A binder for this site had to cover a broad patch of nonpolar and aromatic side chains while also accommodating the charged and polar groups scattered through it. Burying nonpolar surface pays, but burying a polar group without a partner is costly. The target was a DUF1214 domain-containing protein from Sphingobium wenxiniae, and the binder a nanobody, numbered sequentially rather than by an antibody scheme. All structures and binding effects here were computed, not measured.

Target sequence: MPLPGQLSVEINMLATAPNCIIPLPDTLNDKVQGDPDTRYFSGYFDLQPGEALRVDVAIPPCTYWMIQTLTHWLEIIPGANYNGATALLSGDGATFWISASDPGHPNWLDTRGRARGAIFFRTLGATATIRPTAQVVMLDRAA

Starting nanobody: QVQLQESGGGLVQPGGSLRLSCAASGTTDDFNIYGWYRQAPGKERELVASILIDLFRPYAESVEGRFTISRDNVKNTLYLQMNSLKPEDTAMYYCRDKQGDSWGQGTQVTVSS

Backbone model:
Amino acid sequence: MPLPGQLSVEINMLATAPNCIIPLPDTLNDKVQGDPDTRYFSGYFDLQPGEALRVDVAIPPCTYWMIQTLTHWLEIIPGANYNGATALLSGDGATFWISASDPGHPNWLDTRGRARGAIFFRTLGATATIRPTAQVVMLDRAA
Amino acid sequence: QVQLQESGGGLVQPGGSLRLSCAASGTTDDFNIYGWYRQAPGKERELVASILIDLFRPYAESVEGRFTISRDNVKNTLYLQMNSLKPEDTAMYYCRDKQGDSWGQGTQVTVSS
């Protein structure tokens, strides 16, 4: 079911449920004239007060990657992006926190008070399959 | 750094059509987010349409169904097809690279009889 105020967003190209991230088909690179070594992932967040979306991703060696959250109109949310140079890595990957309140963790994708928005993740030249996962969690206390 | 140049504006009667172009030069990325904005005299600049990877294309409610944004990555050109134009669409139209926060110089669209 489309979210209110998002009728012009092509929802069928995002995850079929909120708070999930899905890979876009590899064949889309031909249709969008993209780099053949690029892989795209998309989804959307729809959070209740006090919630965060925890995104975990194992990141194999790759030339470049980035994660970004945006408004549903694809407007930039200040500071809501990370890449291999700016994210804090842990073990074999990274954890990101999409939330309106400070989650108390590194890699905060601050929604600037928004409950809803788009999620995009992209890799270039990844040496193995990447499968971001997303889980809604309650934050202990709003900051 | 991306430089942007709009073209294709002009004078058209109500109900008419125009196609705006925005040529991007410099380093471009298929994951860049572009948009068309417009500004009528005495009003604030407003979003008309956005595009990511020529796939995700949200529109302002006032233009949905009439305007189509598209991108040709081979030519590095952004387009805005404007159909069923109304006097209320009269404005200076700007393209923007949202990732690099770059704007074009604008192209005037005037809809009047």

Each trial applied several swaps to the nanobody and compared the result with the working design, the best found up to then.

## Trial 1

When I33->V, S50->F, I53->V and R96->A were made together, predicted binding fell sharply, and the variant could not be placed reliably. Binder S50 in CDR2 had hydrogen-bonded to the backbone of target W73, and R96 in CDR3 had formed a salt bridge with target E75. Neither replacement could do the same, while the valines shortened side chains that had met target L70, L74 and Y40.

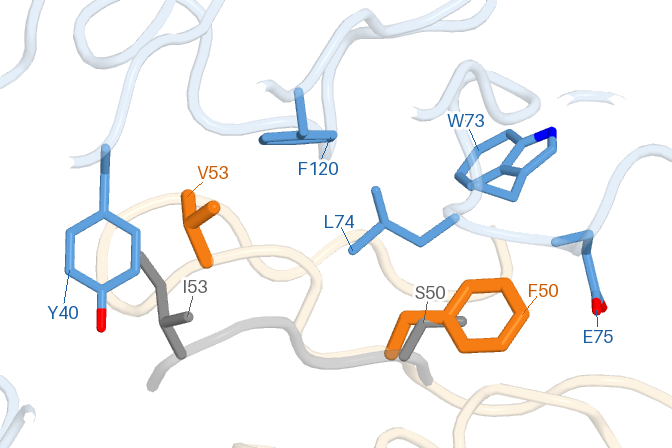
I53->V and S50->F laid onto the earlier pose, with target Y40, W73 and L74; in close-ups, old side chains are gray, new ones orange and target residues blue. Only one of the repeated predictions is pictured each time, with dashes for its possible hydrogen bonds; only those that persist from model to model count as bonds in the text.

## Trial 2

It seemed that F31->S, L52->S, R57->K and Y59->L left predicted affinity far lower. No dependable pose emerged. Binder F31 in CDR1 had rested against target Y40, M66, F120 and R122, and binder L52 also met F120. Two small, polar serines probably left that surface poorly covered.

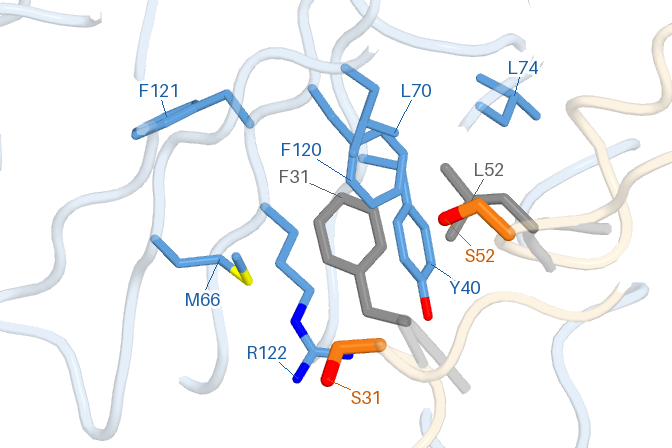
F31->S and L52->S, with target Y40, M66, F120 and R122.

## Trial 3

D30->V, S50->W, P58->I and Y59->L were evaluated, and the computed call was strongly unfavorable, with the pose uncertain. Valine could not reproduce binder D30's hydrogen bond to target Y40 or its salt bridge with target R122. Tryptophan and isoleucine may also have crowded target W73 and L74, where the smaller serine and proline had fitted.

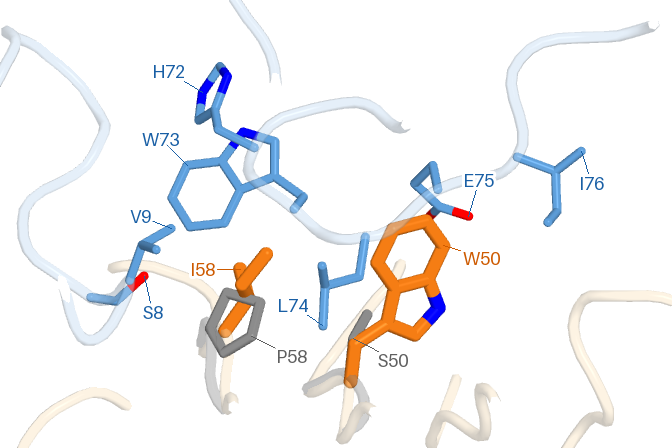
P58->I and S50->W laid onto the earlier pose, with target V9, W73 and L74.

## Trial 4

With F31->M and K98->M, modelled binding dropped steeply and no trustworthy complex formed. Binder K98 in CDR3 had hydrogen-bonded to the backbone of target L74 and paired with target E75. Methionine offered similar reach but no polar tip, and at 31 it replaced a rigid ring with a flexible chain. The two effects could not be separated.

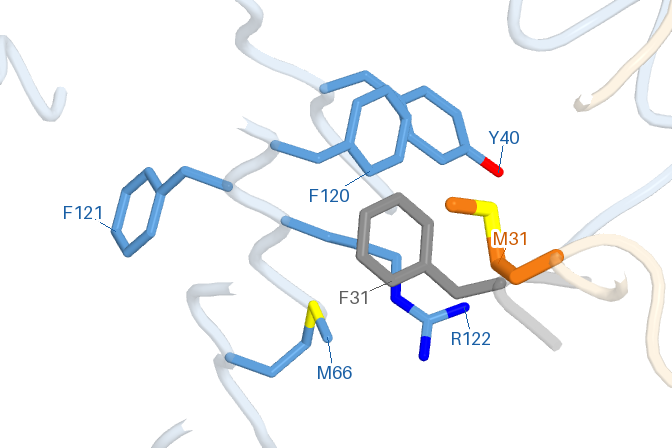
F31->M, with target Y40, M66, F120 and R122.

## Trial 5

F31->V, L52->F, I53->V and F56->K appeared to leave predicted affinity much lower, without a credible pose. All four changed nonpolar contacts around target Y40 and F120. The lysine was a plausible liability, bringing charge where binder F56 had lain against target L14 and F120.

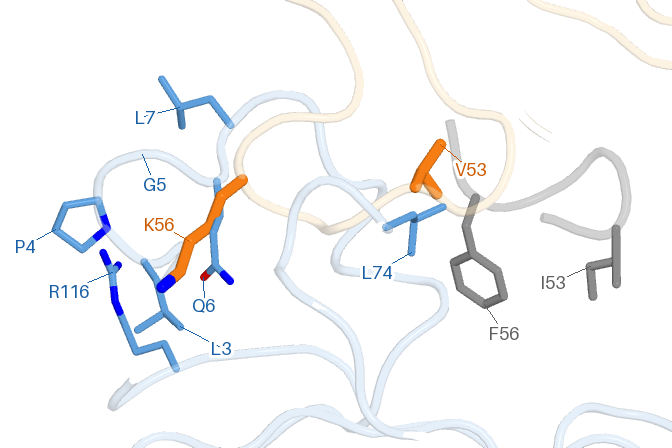
I53->V and F56->K laid onto the earlier pose, with target P4, G5, Q6 and L7.

## Trial 6

For L55->N, R57->K, P58->R and Y59->F, the predicted verdict was heavily unfavorable, and the binder's position was unresolved. In CDR2, L55 had met target M13, and P58 had nestled against target V9, W73 and L74. An amide and a long, charged arginine were probably poor matches for those nonpolar neighbors.

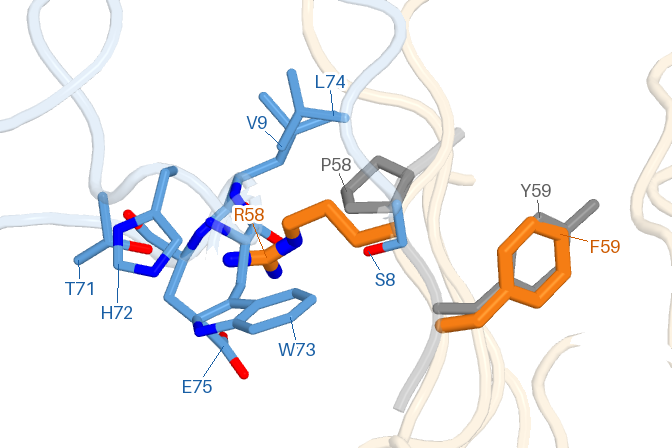
P58->R and Y59->F laid onto the earlier pose, with target V9, W73 and L74.

## Trial 7

Making F56->I and Y59->W sent predicted binding far down and left the pose in doubt. Binder Y59 had only grazed target S8 and W73, which made the lost ring at 56 the more obvious suspect. Isoleucine is nonpolar but shorter and branched, so shape may have mattered, although tryptophan's bulk could also have interfered.

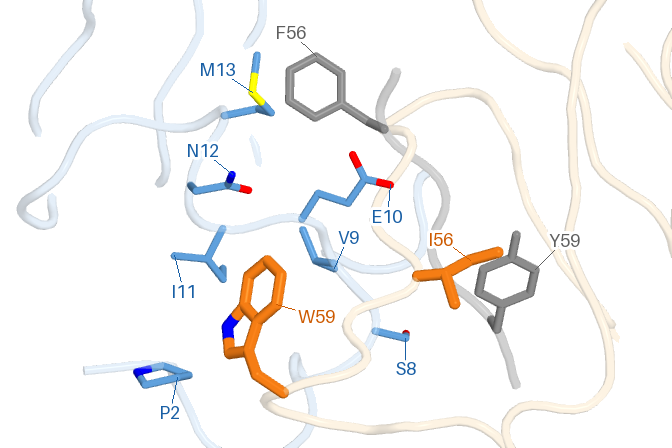
F56->I and Y59->W laid onto the earlier pose, with target S8, V9 and M13.

## Trial 8

D30->G and L52->A seemed to leave modelled affinity lower, though less drastically. Glycine gave up the hydrogen bond to target Y40 and the salt bridge with target R122, while alanine still reached target F120. Binder F56 exchanged target L14 for S42, R57 lost its salt bridge with target E10, and N73 gained a hydrogen bond to the backbone of target K31. The lost polar pairings probably outweighed the gains.

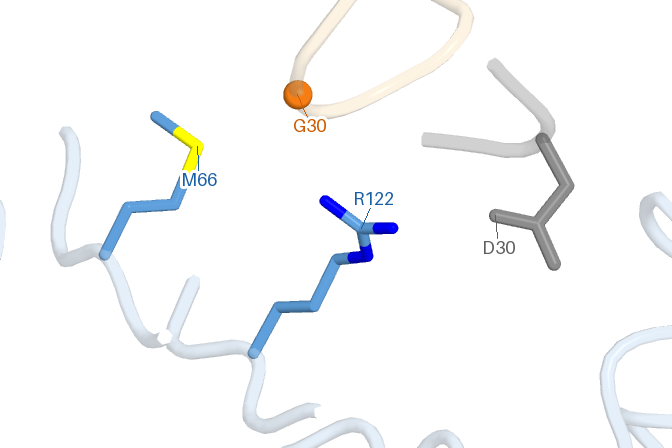
D30->G, with the old binder laid onto the new pose beside target M66 and R122.

## Trial 9

F31->D and S50->K were assessed, and the prediction was strongly unfavorable, with no reliable placement. Both put charges beside nonpolar residues, target M66 and F120 in one case and target L74 in the other. Opposite charges lay nearby, but probably could not repay the cost of shedding water.

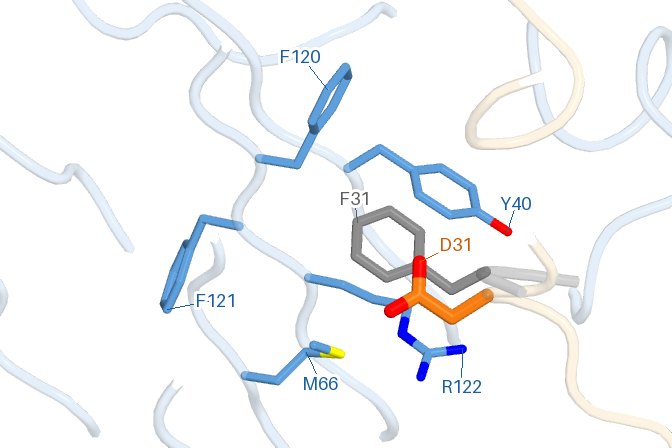
F31->D laid onto the earlier pose, with target M66, F120 and R122.

## Trial 10

When D30->N, F31->K, I33->K and Q99->R were combined, computed binding fell a long way and the pose became uncertain. CDR1 lost an acid and gained two lysines near target R122, L70 and L74, inviting repulsion and buried charge. Arginine also replaced the glutamine that had hydrogen-bonded to target Q68.

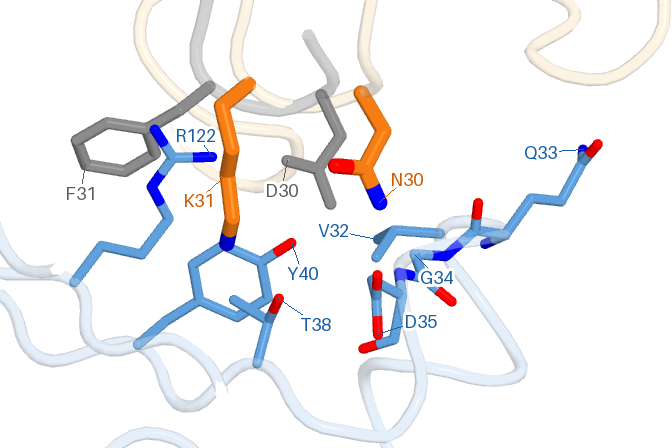
F31->K and D30->N laid onto the earlier pose, with target Y40 and R122.

## Trial 11

It appeared that D29->E, D30->L, F31->Q and I33->F left predicted affinity far lower. The complex could not be modelled convincingly. Binder D29 and D30 had both paired with target R122; one acid was now longer and the other gone. With position 31 turned polar and 33 enlarged, CDR1 had perhaps lost its fit.

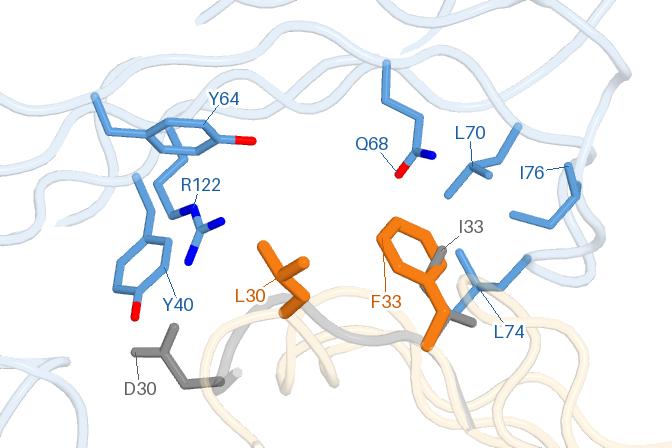
I33->F and D30->L laid onto the earlier pose, with target Y40, L70, L74 and R122.

## Trial 12

F31->W, S50->H, F56->L and K98->F were evaluated, and the modelled call was very unfavorable, again without a settled pose. Larger rings at binder positions 31 and 50 may have crowded the interface. Phenylalanine at 98 could neither hydrogen-bond to the backbone of target L74 nor pair with target E75.

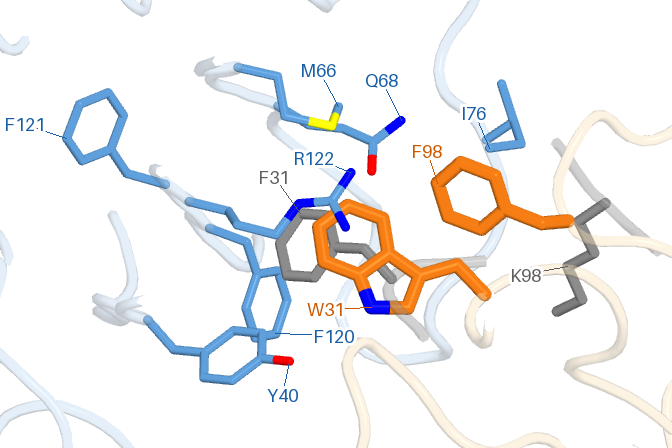
F31->W and K98->F laid onto the earlier pose, with target M66, Q68, I76 and F120.

## Trial 13

With F31->Y and R57->T, predicted binding rose sharply, and this became the working design. Tyrosine kept the ring against target M66, F120 and R122, left Y40, and added a hydrogen bond to target Q68. Binder L52 gained contact with target L74. Threonine gave up the salt bridge with target E10, and binder N73 lost its hydrogen bond to the backbone of target V32. The new bond to Q68 was a plausible source of the gain, but neither swap was tested alone.

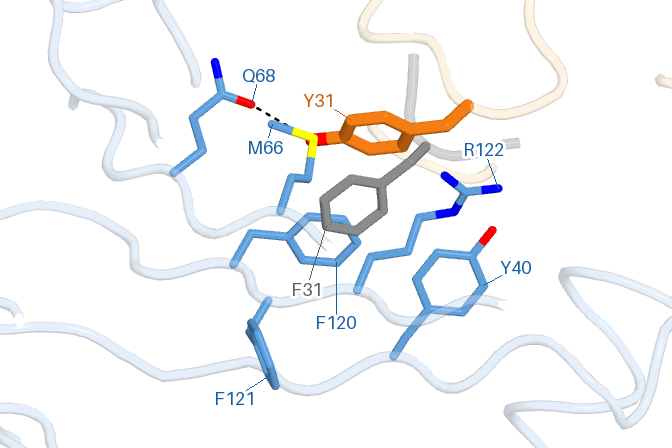
F31->Y, with target M66, Q68, F120 and R122.

## Trial 14

S50->Q and Y59->K seemed to leave computed affinity far below that of the new working design, with no dependable pose. Binder Y59 had merely brushed target G5 and W73. Glutamine can hydrogen-bond, but was probably too long to take serine's place against the backbone of target W73.

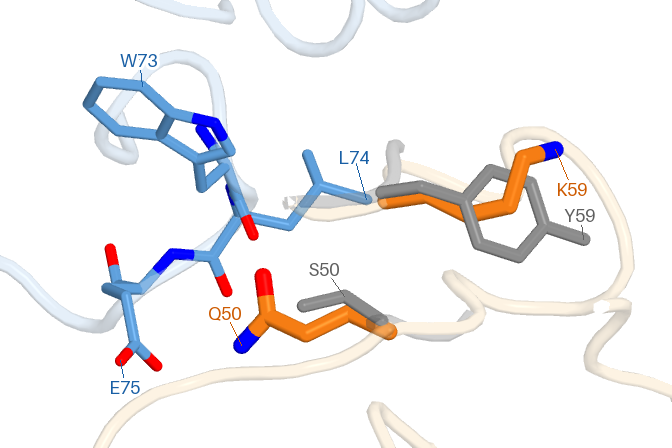
S50->Q and Y59->K laid onto the earlier pose, with target W73, L74 and E75.

## Trial 15

For I33->S, L52->F, L55->I and K98->M, the predicted verdict was strongly unfavorable. Some contacts were new: binder S33 hydrogen-bonded to the backbone of target L74, F52 reached target L70, and I55 moved from target L24 to L28 and V32. However, M98 only leaned on target E75, losing lysine's salt bridge and its hydrogen bond to the L74 backbone. Binder Y31 also lost its bond to target Q68. The added contacts apparently did not compensate.

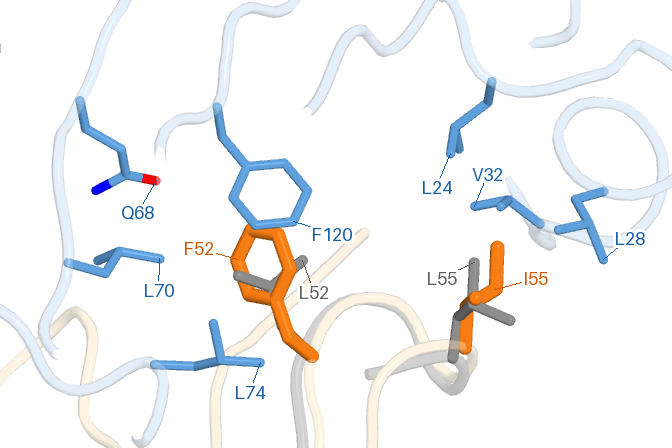
L52->F and L55->I, with target L28, V32, L70, L74 and F120.

## Trial 16

When Y31->M, I33->V, P58->A and K98->Q were made, predicted binding went up, and all four were carried forward. Binder M31 lay against target M66, Q68, I76 and F120, without tyrosine's hydrogen bond. Q98 lost the salt bridge with target E75 but hydrogen-bonded to the backbones of both target L74 and I76. V33 touched the target only lightly, and A58 kept target W73 and L74 while releasing V9.

Methionine at 31 had also appeared in trial 4, alongside methionine at 98. The contrast suggested that hydrogen bonding from 98 mattered, although the designs differed elsewhere too.

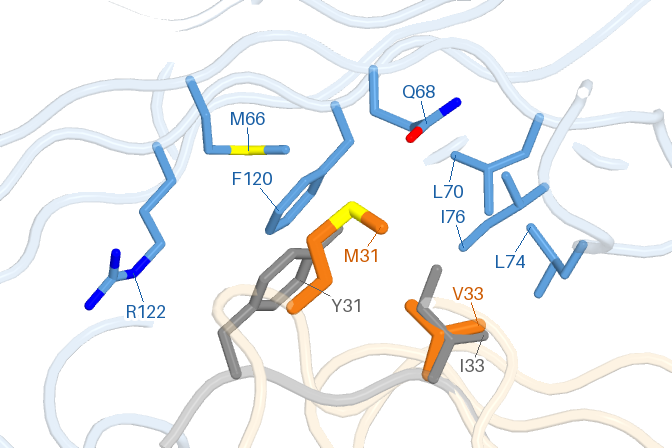
Y31->M and I33->V, with target M66, Q68, L70, I76 and F120.

## Trial 17

M31->L and S50->I appeared to leave modelled affinity much lower. Leucine kept most of methionine's neighbors, trading target I76 for L70. Isoleucine touched target L74 and E75 but could not hydrogen-bond to the W73 backbone. Binder framework residues Y37 and L47 both lost hold of E75, and F56 left target S42. Extra bulk at 50 may have pried that edge open.

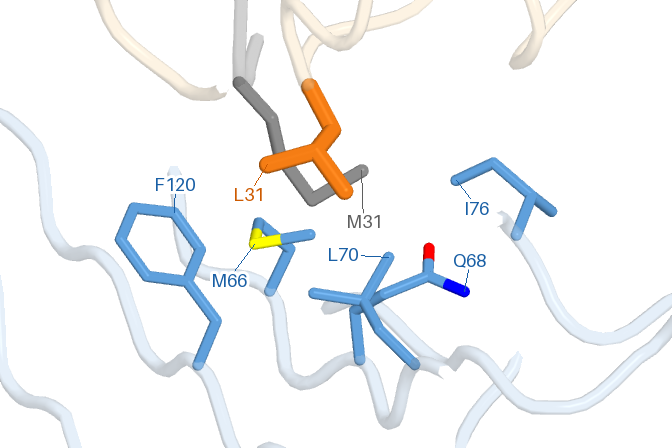
M31->L, with target M66, Q68, L70, I76 and F120.

## Trial 18

I53->L and Q98->E were assessed, and the computed call was strongly unfavorable. Leucine kept target V32 and Y40 but lost F120, which binder F56 picked up, and binder S50 slipped off target L74. Glutamate lost glutamine's hydrogen bonds to the backbones of target L74 and I76. It has no side-chain donor and brought negative charge near target E75, a likely double penalty.

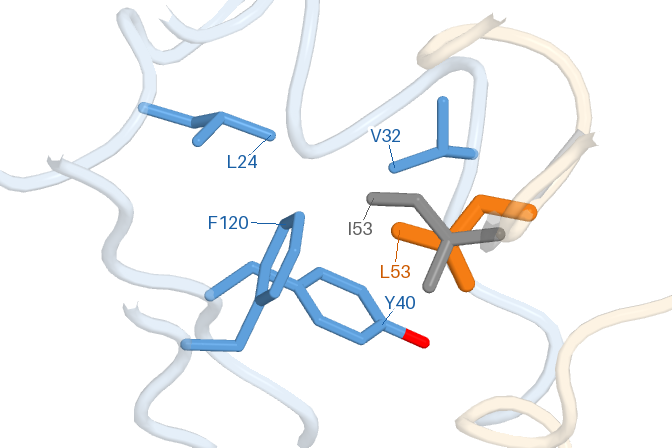
I53->L, with target V32, Y40 and F120.

## What the target wants

The best design came from trial 16 and carried F31->M, I33->V, R57->T, P58->A and K98->Q. It was predicted to bind far better than the start, with a confidently modelled interface.

Final nanobody: QVQLQESGGGLVQPGGSLRLSCAASGTTDDMNVYGWYRQAPGKERELVASILIDLFTAYAESVEGRFTISRDNVKNTLYLQMNSLKPEDTAMYYCRDQQGDSWGQGTQVTVSS

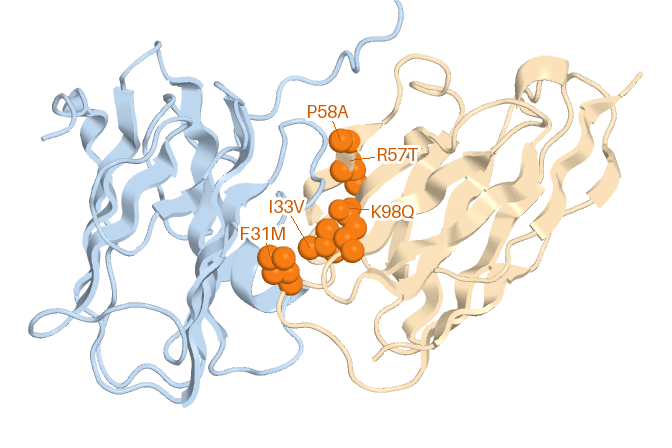
The whole final complex, with the target pale blue, the binder pale orange and side chains that differ from the start as orange spheres.

The predictions favored a nonpolar center, though no swap was tested alone. Binder position 31 did best with methionine or tyrosine against target M66, Q68 and F120. In CDR2, binder L52, I53, L55 and F56 covered target F120, Y40, V32, L28 and L14, with a small residue at 58 beside target W73 and L74.

Around that center, the predictions favored well-placed hydrogen bonds. These ran from binder S50 to the backbone of target W73, from a donor at 98 (glutamine or lysine) to the neighboring target backbone, and from binder Y37 to target E75. Binder D30 ended up bonded to target Y64 and, through a backbone hydrogen bond, to R122. The original salt bridges from binder 57 and 98 appeared dispensable.

The choices to avoid, each seen only in variants predicted to bind worse, were anything larger than serine at 50, a charged or small residue at 31, a nonpolar or acidic residue at 98, a bulky one at 58, and the loss of the acid at 30 or the ring at 56.